An isoleucine lies on the strands of the archease domain-containing protein from a Nitrososphaerota archaeon, a greasy side chain among glutamates, lysines and serines. This mixed surface was the target for an antibody Fv. None of these antibodies was made or assayed, so every structure and binding effect is a prediction.

Target sequence: MELPYRYIDDISVADAAIEVNSDTLEGIFIDSGKALTNTMVDDLKSIRTDIEYSFKVESREIDLLLYEFLEKLVIEKDANQMLFSEFEVKINQTENNSIISVIAHGEHIDYNRHELCADVKAVTLHKFNLTKEKENWKAEMILDI

Starting Fv: VH: QVQLVQSGAEVKKPGSSVKVSCKASGGLSKIPYLSWVRQAPGQGLEWMGWINNTLGEENYAQKFQGRVIITADESSNTAYMELNSLKSEDTAVYYCAKERFLPSGSSSYQGARVIEIWGQGTMVTVSS VL: DIVLTQTPLSLPVSLGDQASISCRSSQSLVNSDGFTYLHWYLQKPGQSPKLLIYKVSERASGVPDRFSGSGSGTDFTLKISRVEAEDLGVYFCSQSVDTSVITFGAGTKLELK

The predicted pose of the binder on its target:
């Protein structure tokens, strides 16, 4: 099965560079969340979807909304030891605001079952980019590991 | 574990309405999809619909469209199913239920759901 | 609408028997994501239904391995390798391929001879 994201060979060992592609805006958020989790665990499918966690994020700009969404996932990993492997989202945009409503599916980190990799410390704004061409959305991001 | 506790049995006349409550232990925020299913005496299961307060969505089975209203009150952690214009055929046990998201095996974010947790049921009898 | 037809409607058994219950769908239960969304529930006497098997063959938490599900497309089977007393009740198949509608089969009553 082909993944909607790929890791870009990077200059720095302290960073993970990711490109995400989707034909929908919601898909970009979903697949970016999966890519973030997959940076931290070798097998995304090892994360059971036993716990449902609902939240909202709000921002004036859609690219900053994506940034804030991903930061929320890092915060939950650090605060509650949670990893999320599946997402359901709804994005509502107005003239001056964008809101994403999220149901994240995951579980607490299980050090016996989860083959952990890099620890994501932050999502950086350096080279953070969300663009649309024709019917395709593309996100580029650098994770501080 | 989430538990669903429903209101007690009711007896109603044809043409009236019933409103069954379903209280979620640990809160409705842990139940993004809450649904209702009924079972007439000695009969099978009939799915009625769901509400999703997180995404602001709802969906009703065609048979019940226009007669059923599913609502939720976050402050009391209680969901409700109201069925209007009751007929004798509406005599059944009514269950509230939590649906669980089933992981997709693709890059698509669309997944299916399955009913994971059921309330104890509420008998509604419609008789003249 | 997707119709599920279960056979038999009543299945008398002795304890220790193997049991097999069939569910046939009026159309394919393969979703656009490539998975098949056919599930099985058990309703024991006087109780609410409980999830037994999901996505054709995946056992729900706490379900013993004597329960197995199989099938593809439109034809599905639930098997119990050795029936125990706690397995008695009514078995329902269910589909959730269309995320807007869930339907159930009519049920198969597993009961002692």
């Amino acid at each position: 099965m082909e993944l909607p994201y790929r890791y870009i060979d990077d200059i720095s060992v302290a960073d993970a560079a990711i490109e995400v592609n989707s034909d929908t805006l919601e898909g970009i958020f979903i697949d970016s969340g999966k890519a973030l989790t997959n940076t931290m665990v070798d097998d995304l499918k090892s994360i059971r979807t036993d716990i449902e966690y609902s939240f909202k994020v709000e921002s004036r700009e859609i690219d900053l909304l994506l940034y804030e969404f991903l930061e929320k996932l890092v915060i939950e990993k650090d605060a509650n030891q949670m990893l999320f492997s599946e997402f359901e989202v709804k994005i509502n945009q107005t003239e001056n605001n964008s809101i994403i409503s999220v149901i994240a599916h995951g579980e607490h980190i299980d050090y016996n079952r989860h083959e952990l990799c890099a620890d994501v410390k932050a999502v950086t704004l350096h080279k953070f980019n969300l663009t649309k061409e024709k019917e395709n959305w593309k996100a580029e991001m650098i994770l501080d590991i | 574990q989430v538990q669903l506790v429903q209101s007690g049995a009711e007896v109603k006349k044809p043409g009236s309405s019933v409103k069954v409550s379903c209280k979620a232990s640990g809160g409705l925020s842990k139940i993004p999809y809450l649904s209702w299913v009924r079972q007439a005496p000695g009969q099978g299961l009939e799915w009625m619909g769901w509400i999703n307060n997180t995404l602001g969505e709802e969906n009703y089975a065609q048979k019940f469209q226009g007669r059923v209203i599913i609502t939720a009150d976050e402050s009391s952690n209680t969901a409700y199913m109201e069925l209007n214009s009751l007929k004798s055929e509406d005599t059944a046990v009514y269950y509230c239920a939590k649906e669980r998201f089933l992981p997709s095996g693709s890059s698509s974010y669309q997944g299916a759901r399955v009913i994971e947790i059921w309330g104890q049921g509420t008998m509604v009898t419609v008789s003249s | 609408d997707i119709v599920l037809t279960q056979t038999p409607l009543s299945l008398p058994v002795s304890l220790g028997d193997q049991a097999s219950i069939s569910c046939r769908s009026s159309q394919s239960l393969v979703n656009s994501d490539g998975f098949t969304y056919l599930h099985w529930y058990l309703q024991k006497p006087g109780q609410s239904p409980k999830l037994l098997i999901y996505k054709v063959s995946e056992r729900a938490s706490g379900v013993p391995d004597r329960f197995s599900g199989s099938g593809s497309g439109t034809d599905f089977t639930l098997k119990i390798s050795r029936v125990e007393a706690e397995d008695l009740g009514v078995y329902f198949c269910s589909q959730s391929v269309d995320t807007s509608v869930i339907t159930f089969g009519a049920g198969t009553k597993l009961e002692l001879k």

Numbering runs sequentially along each chain, not by an antibody scheme. That isoleucine, target Ile103, was initially covered by heavy-chain Pro32, Thr54 and Leu55. Nearby, heavy-chain Lys98 formed a salt bridge with target Glu52, and heavy-chain Phe101 lay against target Glu86, Glu88 and His105.

## Round 1: Positions 55 and 109

Heavy-chain L55G+Y109F ranked far worse than the starting design. Leu55, in CDR-H2, had covered target Val89, Ser101 and Ile103, while Tyr109, in CDR-H3, had touched target Ile30. The variant could not be placed reliably on the target. Glycine removes a hydrophobic side chain and loosens the backbone, which may explain the loss.

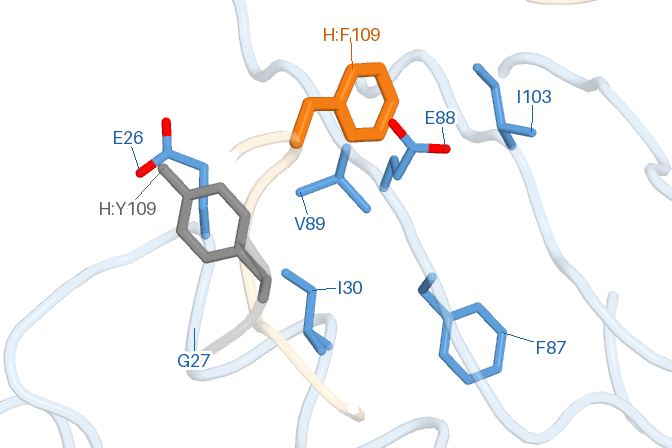
Heavy-chain Y109F, overlaid on the earlier pose, with the old side chain gray, the new one orange and target residues including Ile30 and Glu88 blue. Each close-up shows one of several predicted models, with close polar atoms joined by dashes; the discussion ignores those that don't recur across predictions.

## Round 2: Positions 108 and 109

Heavy-chain S108T+Y109F ranked about level with the start and was not kept. Ser108 had grazed target Lys34, whereas threonine found no stable partner, and the ring at 109 moved from target Ile30 to Glu88. Since Y109F was tolerated here, L55G looked the likelier culprit in round 1.

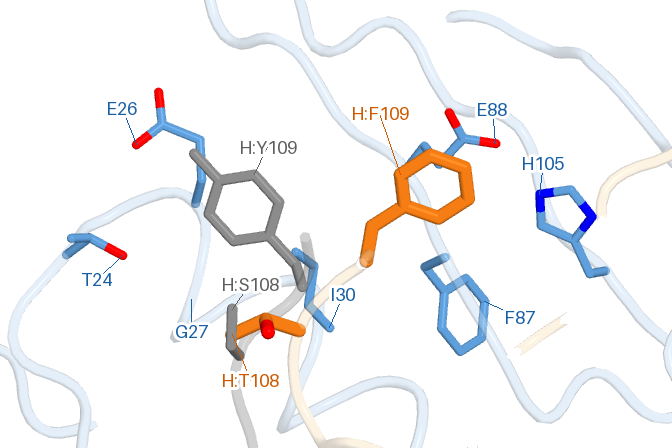
Heavy-chain S108T+Y109F near target Thr24, Ile30 and Glu88.

## Round 3: Position 55

Heavy-chain L55F was predicted to improve binding and became the current lead. Phenylalanine kept leucine's contacts with target Val89, Ser101 and Ile103, reached Glu88 and Lys90, and made a backbone hydrogen bond to Lys90. Heavy-chain Glu57 also gained a salt bridge to that lysine. The broad ring probably covered the strands more fully, including the nonpolar stems of their charged residues.

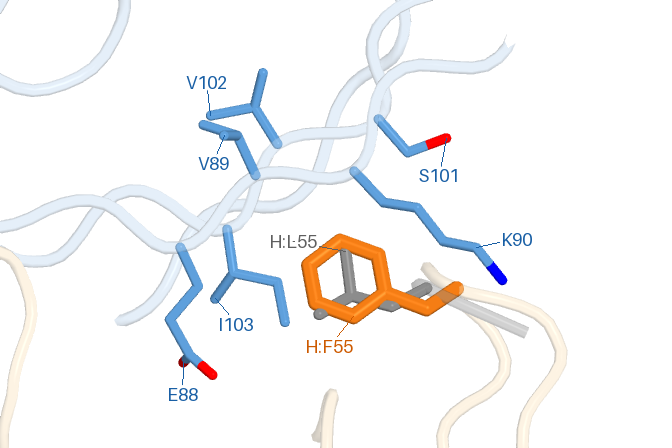
Heavy-chain L55F against target Glu88, Val89, Lys90, Ser101 and Ile103.

## Round 4: Position 32

The predicted effect of heavy-chain P32W was strongly negative. Pro32, in CDR-H1, had nestled against target Glu52 and Ile103, and with tryptophan no dependable complex emerged. The indole may have been too large, or the loop may have needed proline's rigidity.

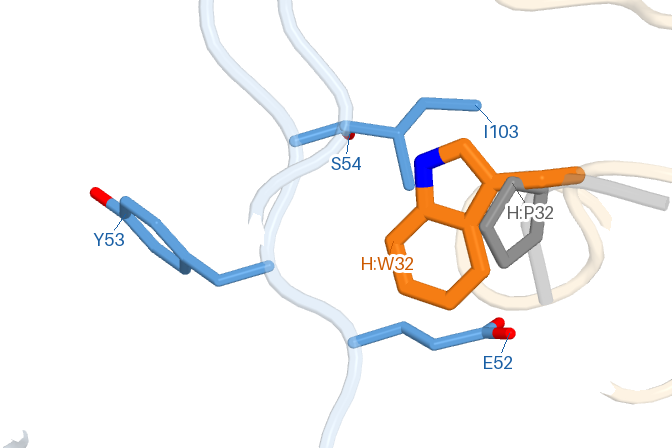
Heavy-chain P32W beside target Glu52, Tyr53, Ser54 and Ile103.

## Round 5: Positions 52 and 107

Heavy-chain N52M+S107Y underperformed the current lead in silico. In CDR-H2, Asn52 had only brushed target Ile103, and methionine did little more. In CDR-H3, tyrosine traded serine's faint contacts with target Asp31 and Lys34 for Met1 and Leu3. A chain terminus may be too mobile to offer much grip, but the two mutations' effects could not be separated.

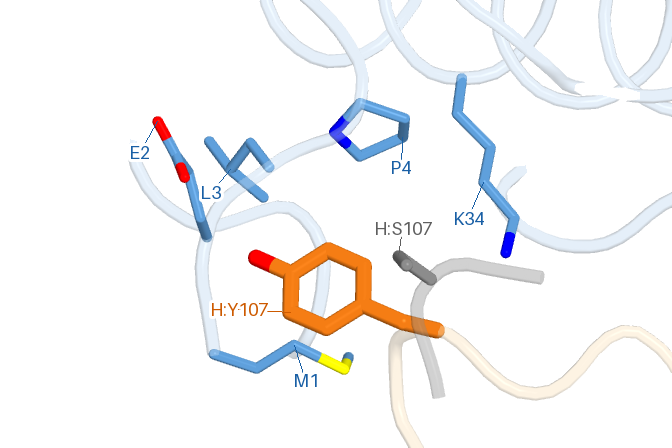
Heavy-chain S107Y with target Met1, Leu3 and Lys34.

## Round 6: Positions 99 and 105

Heavy-chain E99D+G105K ranked better, and both CDR-H3 mutations joined the current lead. Their own contacts did not explain why: Asp99 skimmed target Glu52 as glutamate had, and Lys105 held nothing consistently.

Elsewhere, heavy-chain Arg113 gained a salt bridge to target Glu52, and heavy-chain Ser107 met target Ile30 and hydrogen-bonded to Asp31. Some links disappeared, including a salt bridge from heavy-chain Arg100 to target Asp50. The loop may have settled into a better overall arrangement.

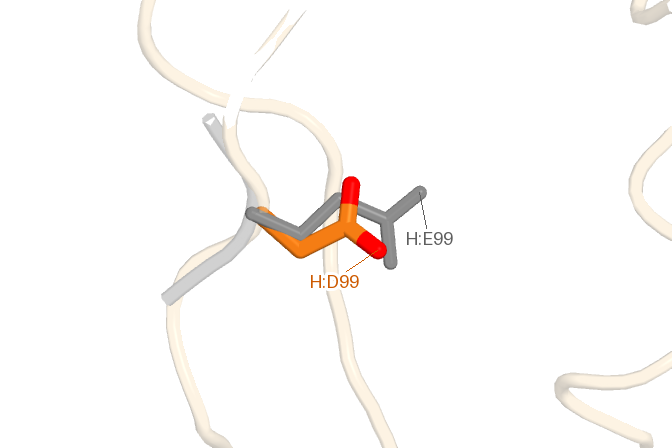
Heavy-chain E99D, with no target residue near enough to draw.

## Round 7: Position 54

Heavy-chain T54W was far inferior by the score. Thr54, in CDR-H2, had hydrogen-bonded to target Ser54 while resting on Ile103. Tryptophan spread to target Phe55 and Lys56 and bonded to the backbone of Val102, but lost the Ser54 hydrogen bond. A small side chain with both a hydroxyl and a methyl group apparently suited this spot better.

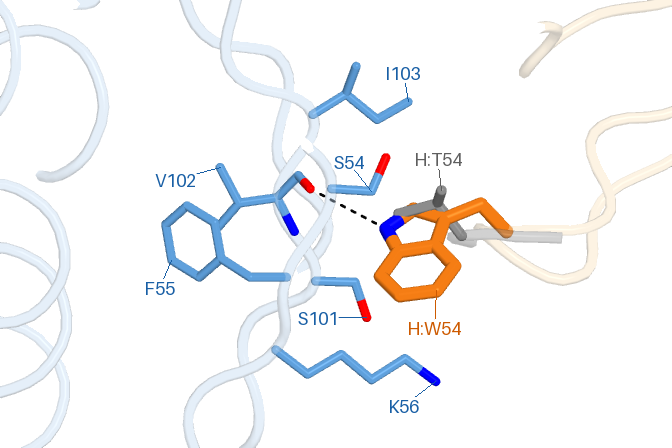
Heavy-chain T54W among target Ser54, Phe55, Lys56, Val102 and Ile103.

## Round 8: Positions 55 and 99

Heavy-chain F55N+D99N was predicted to impair binding severely. Asn55 retained only glancing contact with target Lys90 and Ser101, giving up the ring's packing and the backbone hydrogen bond. Position 99 stayed at the fringe of target Glu52. Lost hydrophobic coverage seemed the likelier cause, although removing the charge at 99 could have contributed.

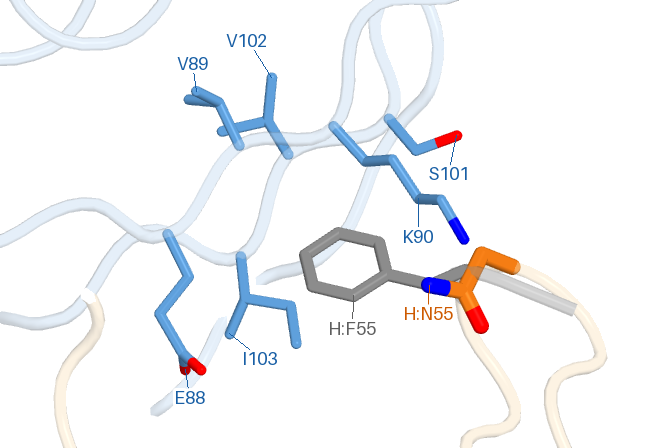
Heavy-chain F55N facing target Val89, Lys90, Ser101 and Ile103.

## Round 9: Position 110

The predicted effect of heavy-chain Q110P was neutral, and the current lead stayed. Neither glutamine nor proline made lasting contact from this CDR-H3 position. A new backbone hydrogen bond from heavy-chain Ser29 to target Ser54 brought no evident advantage.

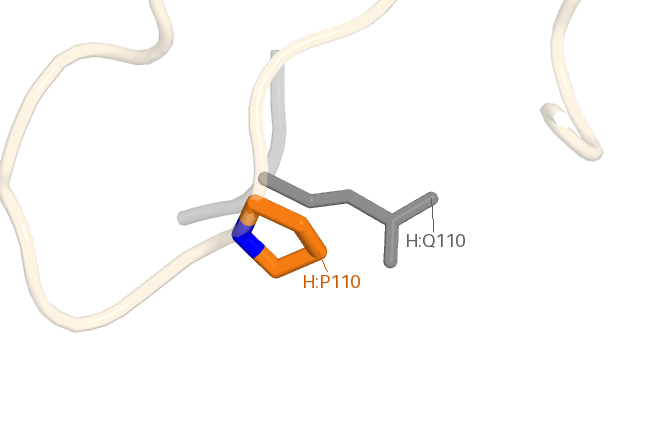
Heavy-chain Q110P, with no target residue within drawing range.

## Round 10: Positions 28 and 56

Heavy-chain L28E+G56D outperformed the current lead in silico and replaced it. Neither position had engaged the target steadily before. Now Glu28, in CDR-H1, lay against target Ile51 and His108 and hydrogen-bonded to the histidine, while Asp56, in CDR-H2, formed a salt bridge with target Lys56. Heavy-chain Ser29 also bonded to the backbone of target Glu52. Both carboxylates found complementary partners, so either or both could have supplied the gain.

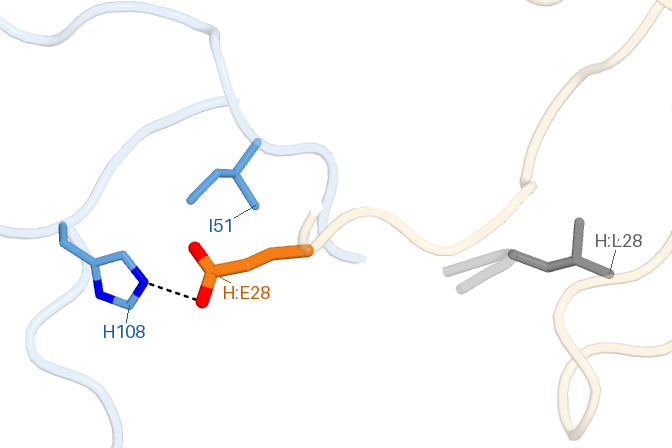
Heavy-chain L28E with target Ile51 and His108, the old binder overlaid on the new pose.

## Round 11: Positions 29 and 107

Heavy-chain S29Y+S107Y was comparable by the score and was set aside. Tyr29 exchanged serine's hydrogen bond to the target Glu52 backbone for contact with target Ile51, Tyr53 and Met82. Tyr107 left target Ile30 and Asp31 for Leu3, Pro4 and Lys34. The added packing may have roughly offset the lost hydrogen bonds.

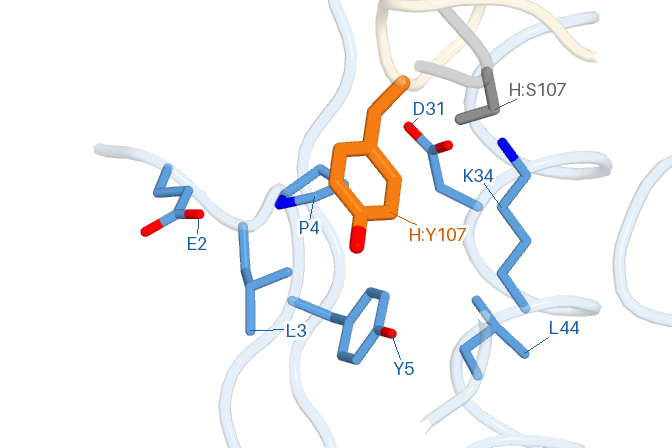
Heavy-chain S107Y near target Leu3, Pro4, Asp31 and Lys34, the old binder overlaid on the new pose.

## Round 12: Positions 52 and 55

With heavy-chain N52D+F55R, the design ranked far worse. No trustworthy binding geometry was found. Asn52 had sat at the edge of target Ile103 and Phe55 directly against it, so the pair plausibly put charges where they would be costly to bury.

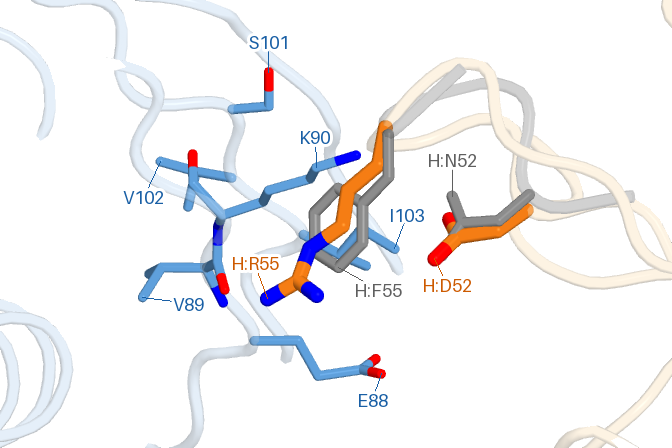
Heavy-chain N52D+F55R, overlaid on the earlier pose, with target Glu88, Val89, Lys90 and Ile103.

## Round 13: Positions 55 and 56

Heavy-chain F55I+D56T underperformed badly in silico. Isoleucine kept target Ser101 and Ile103 but shifted from target Glu88, Val89 and Lys90 toward Ser54, Phe55 and Lys56. Threonine replaced the salt bridge to target Lys56 with a hydrogen bond. Heavy-chain Glu28 also lost target His108, and heavy-chain Pro32 lost target Ile103, suggesting a disturbance that reached CDR-H1.

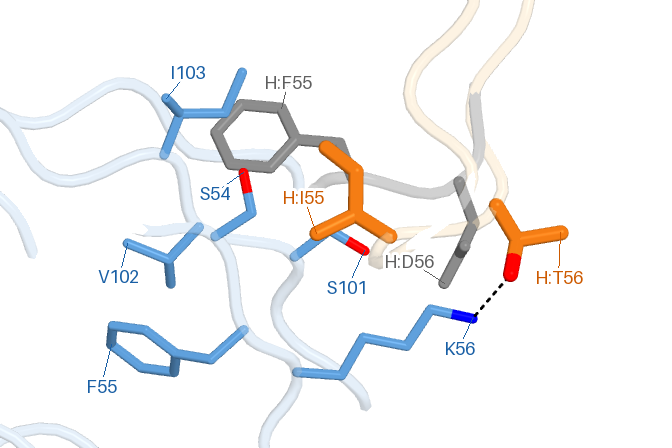
Heavy-chain F55I+D56T with target Ser54, Phe55, Lys56 and Ile103, the old binder overlaid on the new pose.

## Round 14: Position 103

Heavy-chain P103T was predicted to impair binding. Proline had rested on target Glu86, which threonine scarcely reached. Heavy-chain Ser104 gained a hydrogen bond to that glutamate, but heavy-chain Ser107 and Ser108 lost theirs to target Asp31 and Asp23. Proline probably helped hold CDR-H3 in a shape that positioned those serines.

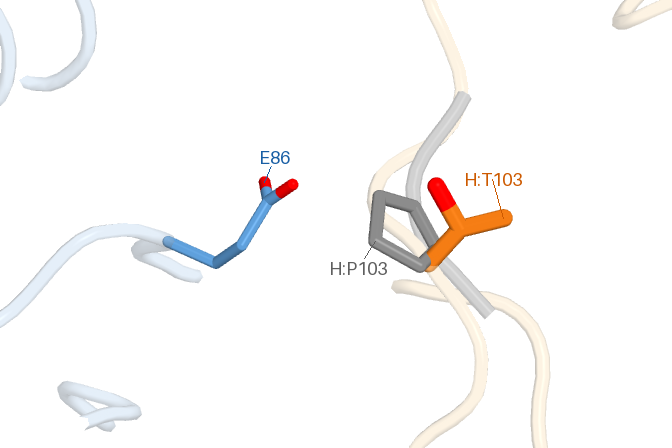
Heavy-chain P103T beside target Glu86.

## Round 15: Positions 55 and 56

Heavy-chain F55I+D56W ranked far worse than the current lead. Isoleucine again left the strand carrying target Lys90, and tryptophan merely grazed target Lys56, with no salt bridge. The same CDR-H1 contacts vanished as in round 13. Hydrophobicity alone may not suffice at position 55, though both isoleucine variants also lacked Asp56.

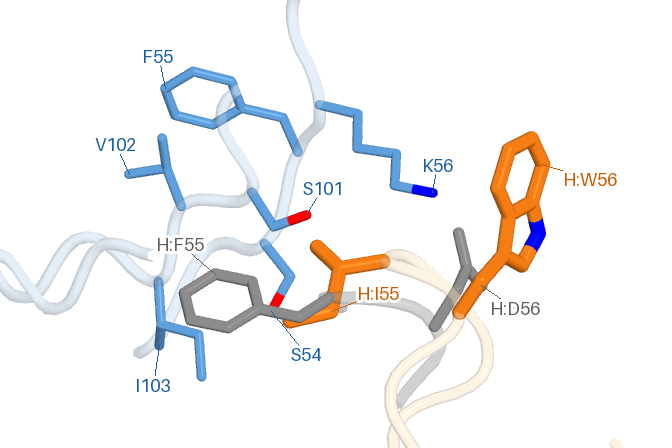
Heavy-chain F55I+D56W with target Phe55, Lys56, Ser101 and Ile103, the old binder overlaid on the new pose.

## Round 16: Position 101

For heavy-chain F101D, the predicted effect was sharply negative. The CDR-H3 phenylalanine had lain across target Glu88 and His105. Aspartate lost the histidine and brought its negative charge close to Glu88, probably adding repulsion to poorer packing.

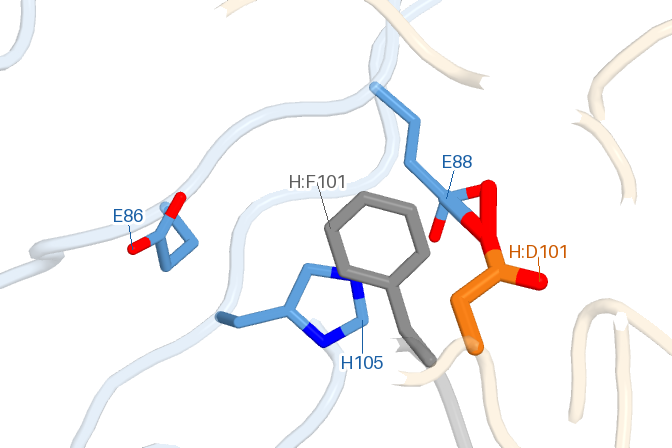
Heavy-chain F101D with target Glu86, Glu88 and His105.

## Round 17: Position 101

Heavy-chain F101R was inferior by the score. Arginine preserved contact with target Glu88 and His105 and added a salt bridge to Glu86, while heavy-chain Pro103 lost its hold on that glutamate. The setback was milder than with aspartate, but a complementary charge on a flexible side chain apparently could not replace the ring.

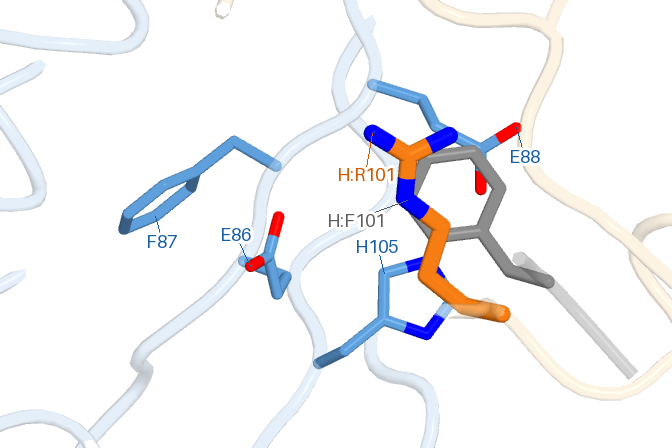
Heavy-chain F101R with target Glu86, Phe87, Glu88 and His105.

## The final design

The best design was the lead from round 10, carrying heavy-chain L28E+L55F+G56D+E99D+G105K. It ranked far better than the start, and its interface was modelled with confidence.

Final Fv: VH: QVQLVQSGAEVKKPGSSVKVSCKASGGESKIPYLSWVRQAPGQGLEWMGWINNTFDEENYAQKFQGRVIITADESSNTAYMELNSLKSEDTAVYYCAKDRFLPSKSSSYQGARVIEIWGQGTMVTVSS VL: DIVLTQTPLSLPVSLGDQASISCRSSQSLVNSDGFTYLHWYLQKPGQSPKLLIYKVSERASGVPDRFSGSGSGTDFTLKISRVEAEDLGVYFCSQSVDTSVITFGAGTKLELK

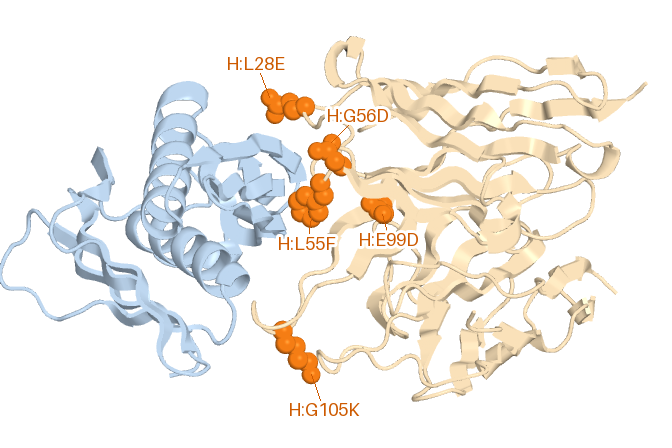
The final complex, with the target pale blue, the binder pale orange and side chains that differ from the start as orange spheres.

## What this target wants

The predictions favored an interface carried by heavy-chain loops, with light-chain mutations left unexplored. At its center, they preferred an aromatic ring at heavy-chain 55, spanning target Val89, Lys90 and Ile103, flanked by compact heavy-chain Pro32 and hydrogen-bonding Thr54. In CDR-H3, they preferred Phe101 over target Glu88 and His105, and a rigid Pro103 beside target Glu86.

Around that center, the favored design matched polar partners: heavy-chain Glu28 with target His108, heavy-chain Asp56 and Glu57 with target Lys56 and Lys90, and heavy-chain Lys98 and Arg113 with target Glu52. Heavy-chain Asp99 and Lys105 were favored as a pair, perhaps indirectly.

The predictions argued against tryptophan at heavy-chain 32 or 54, against every variant that gave up the ring at 55, and against a charge at 101, especially a negative one. Reaching more target residues with a bulkier side chain did not by itself improve predicted binding.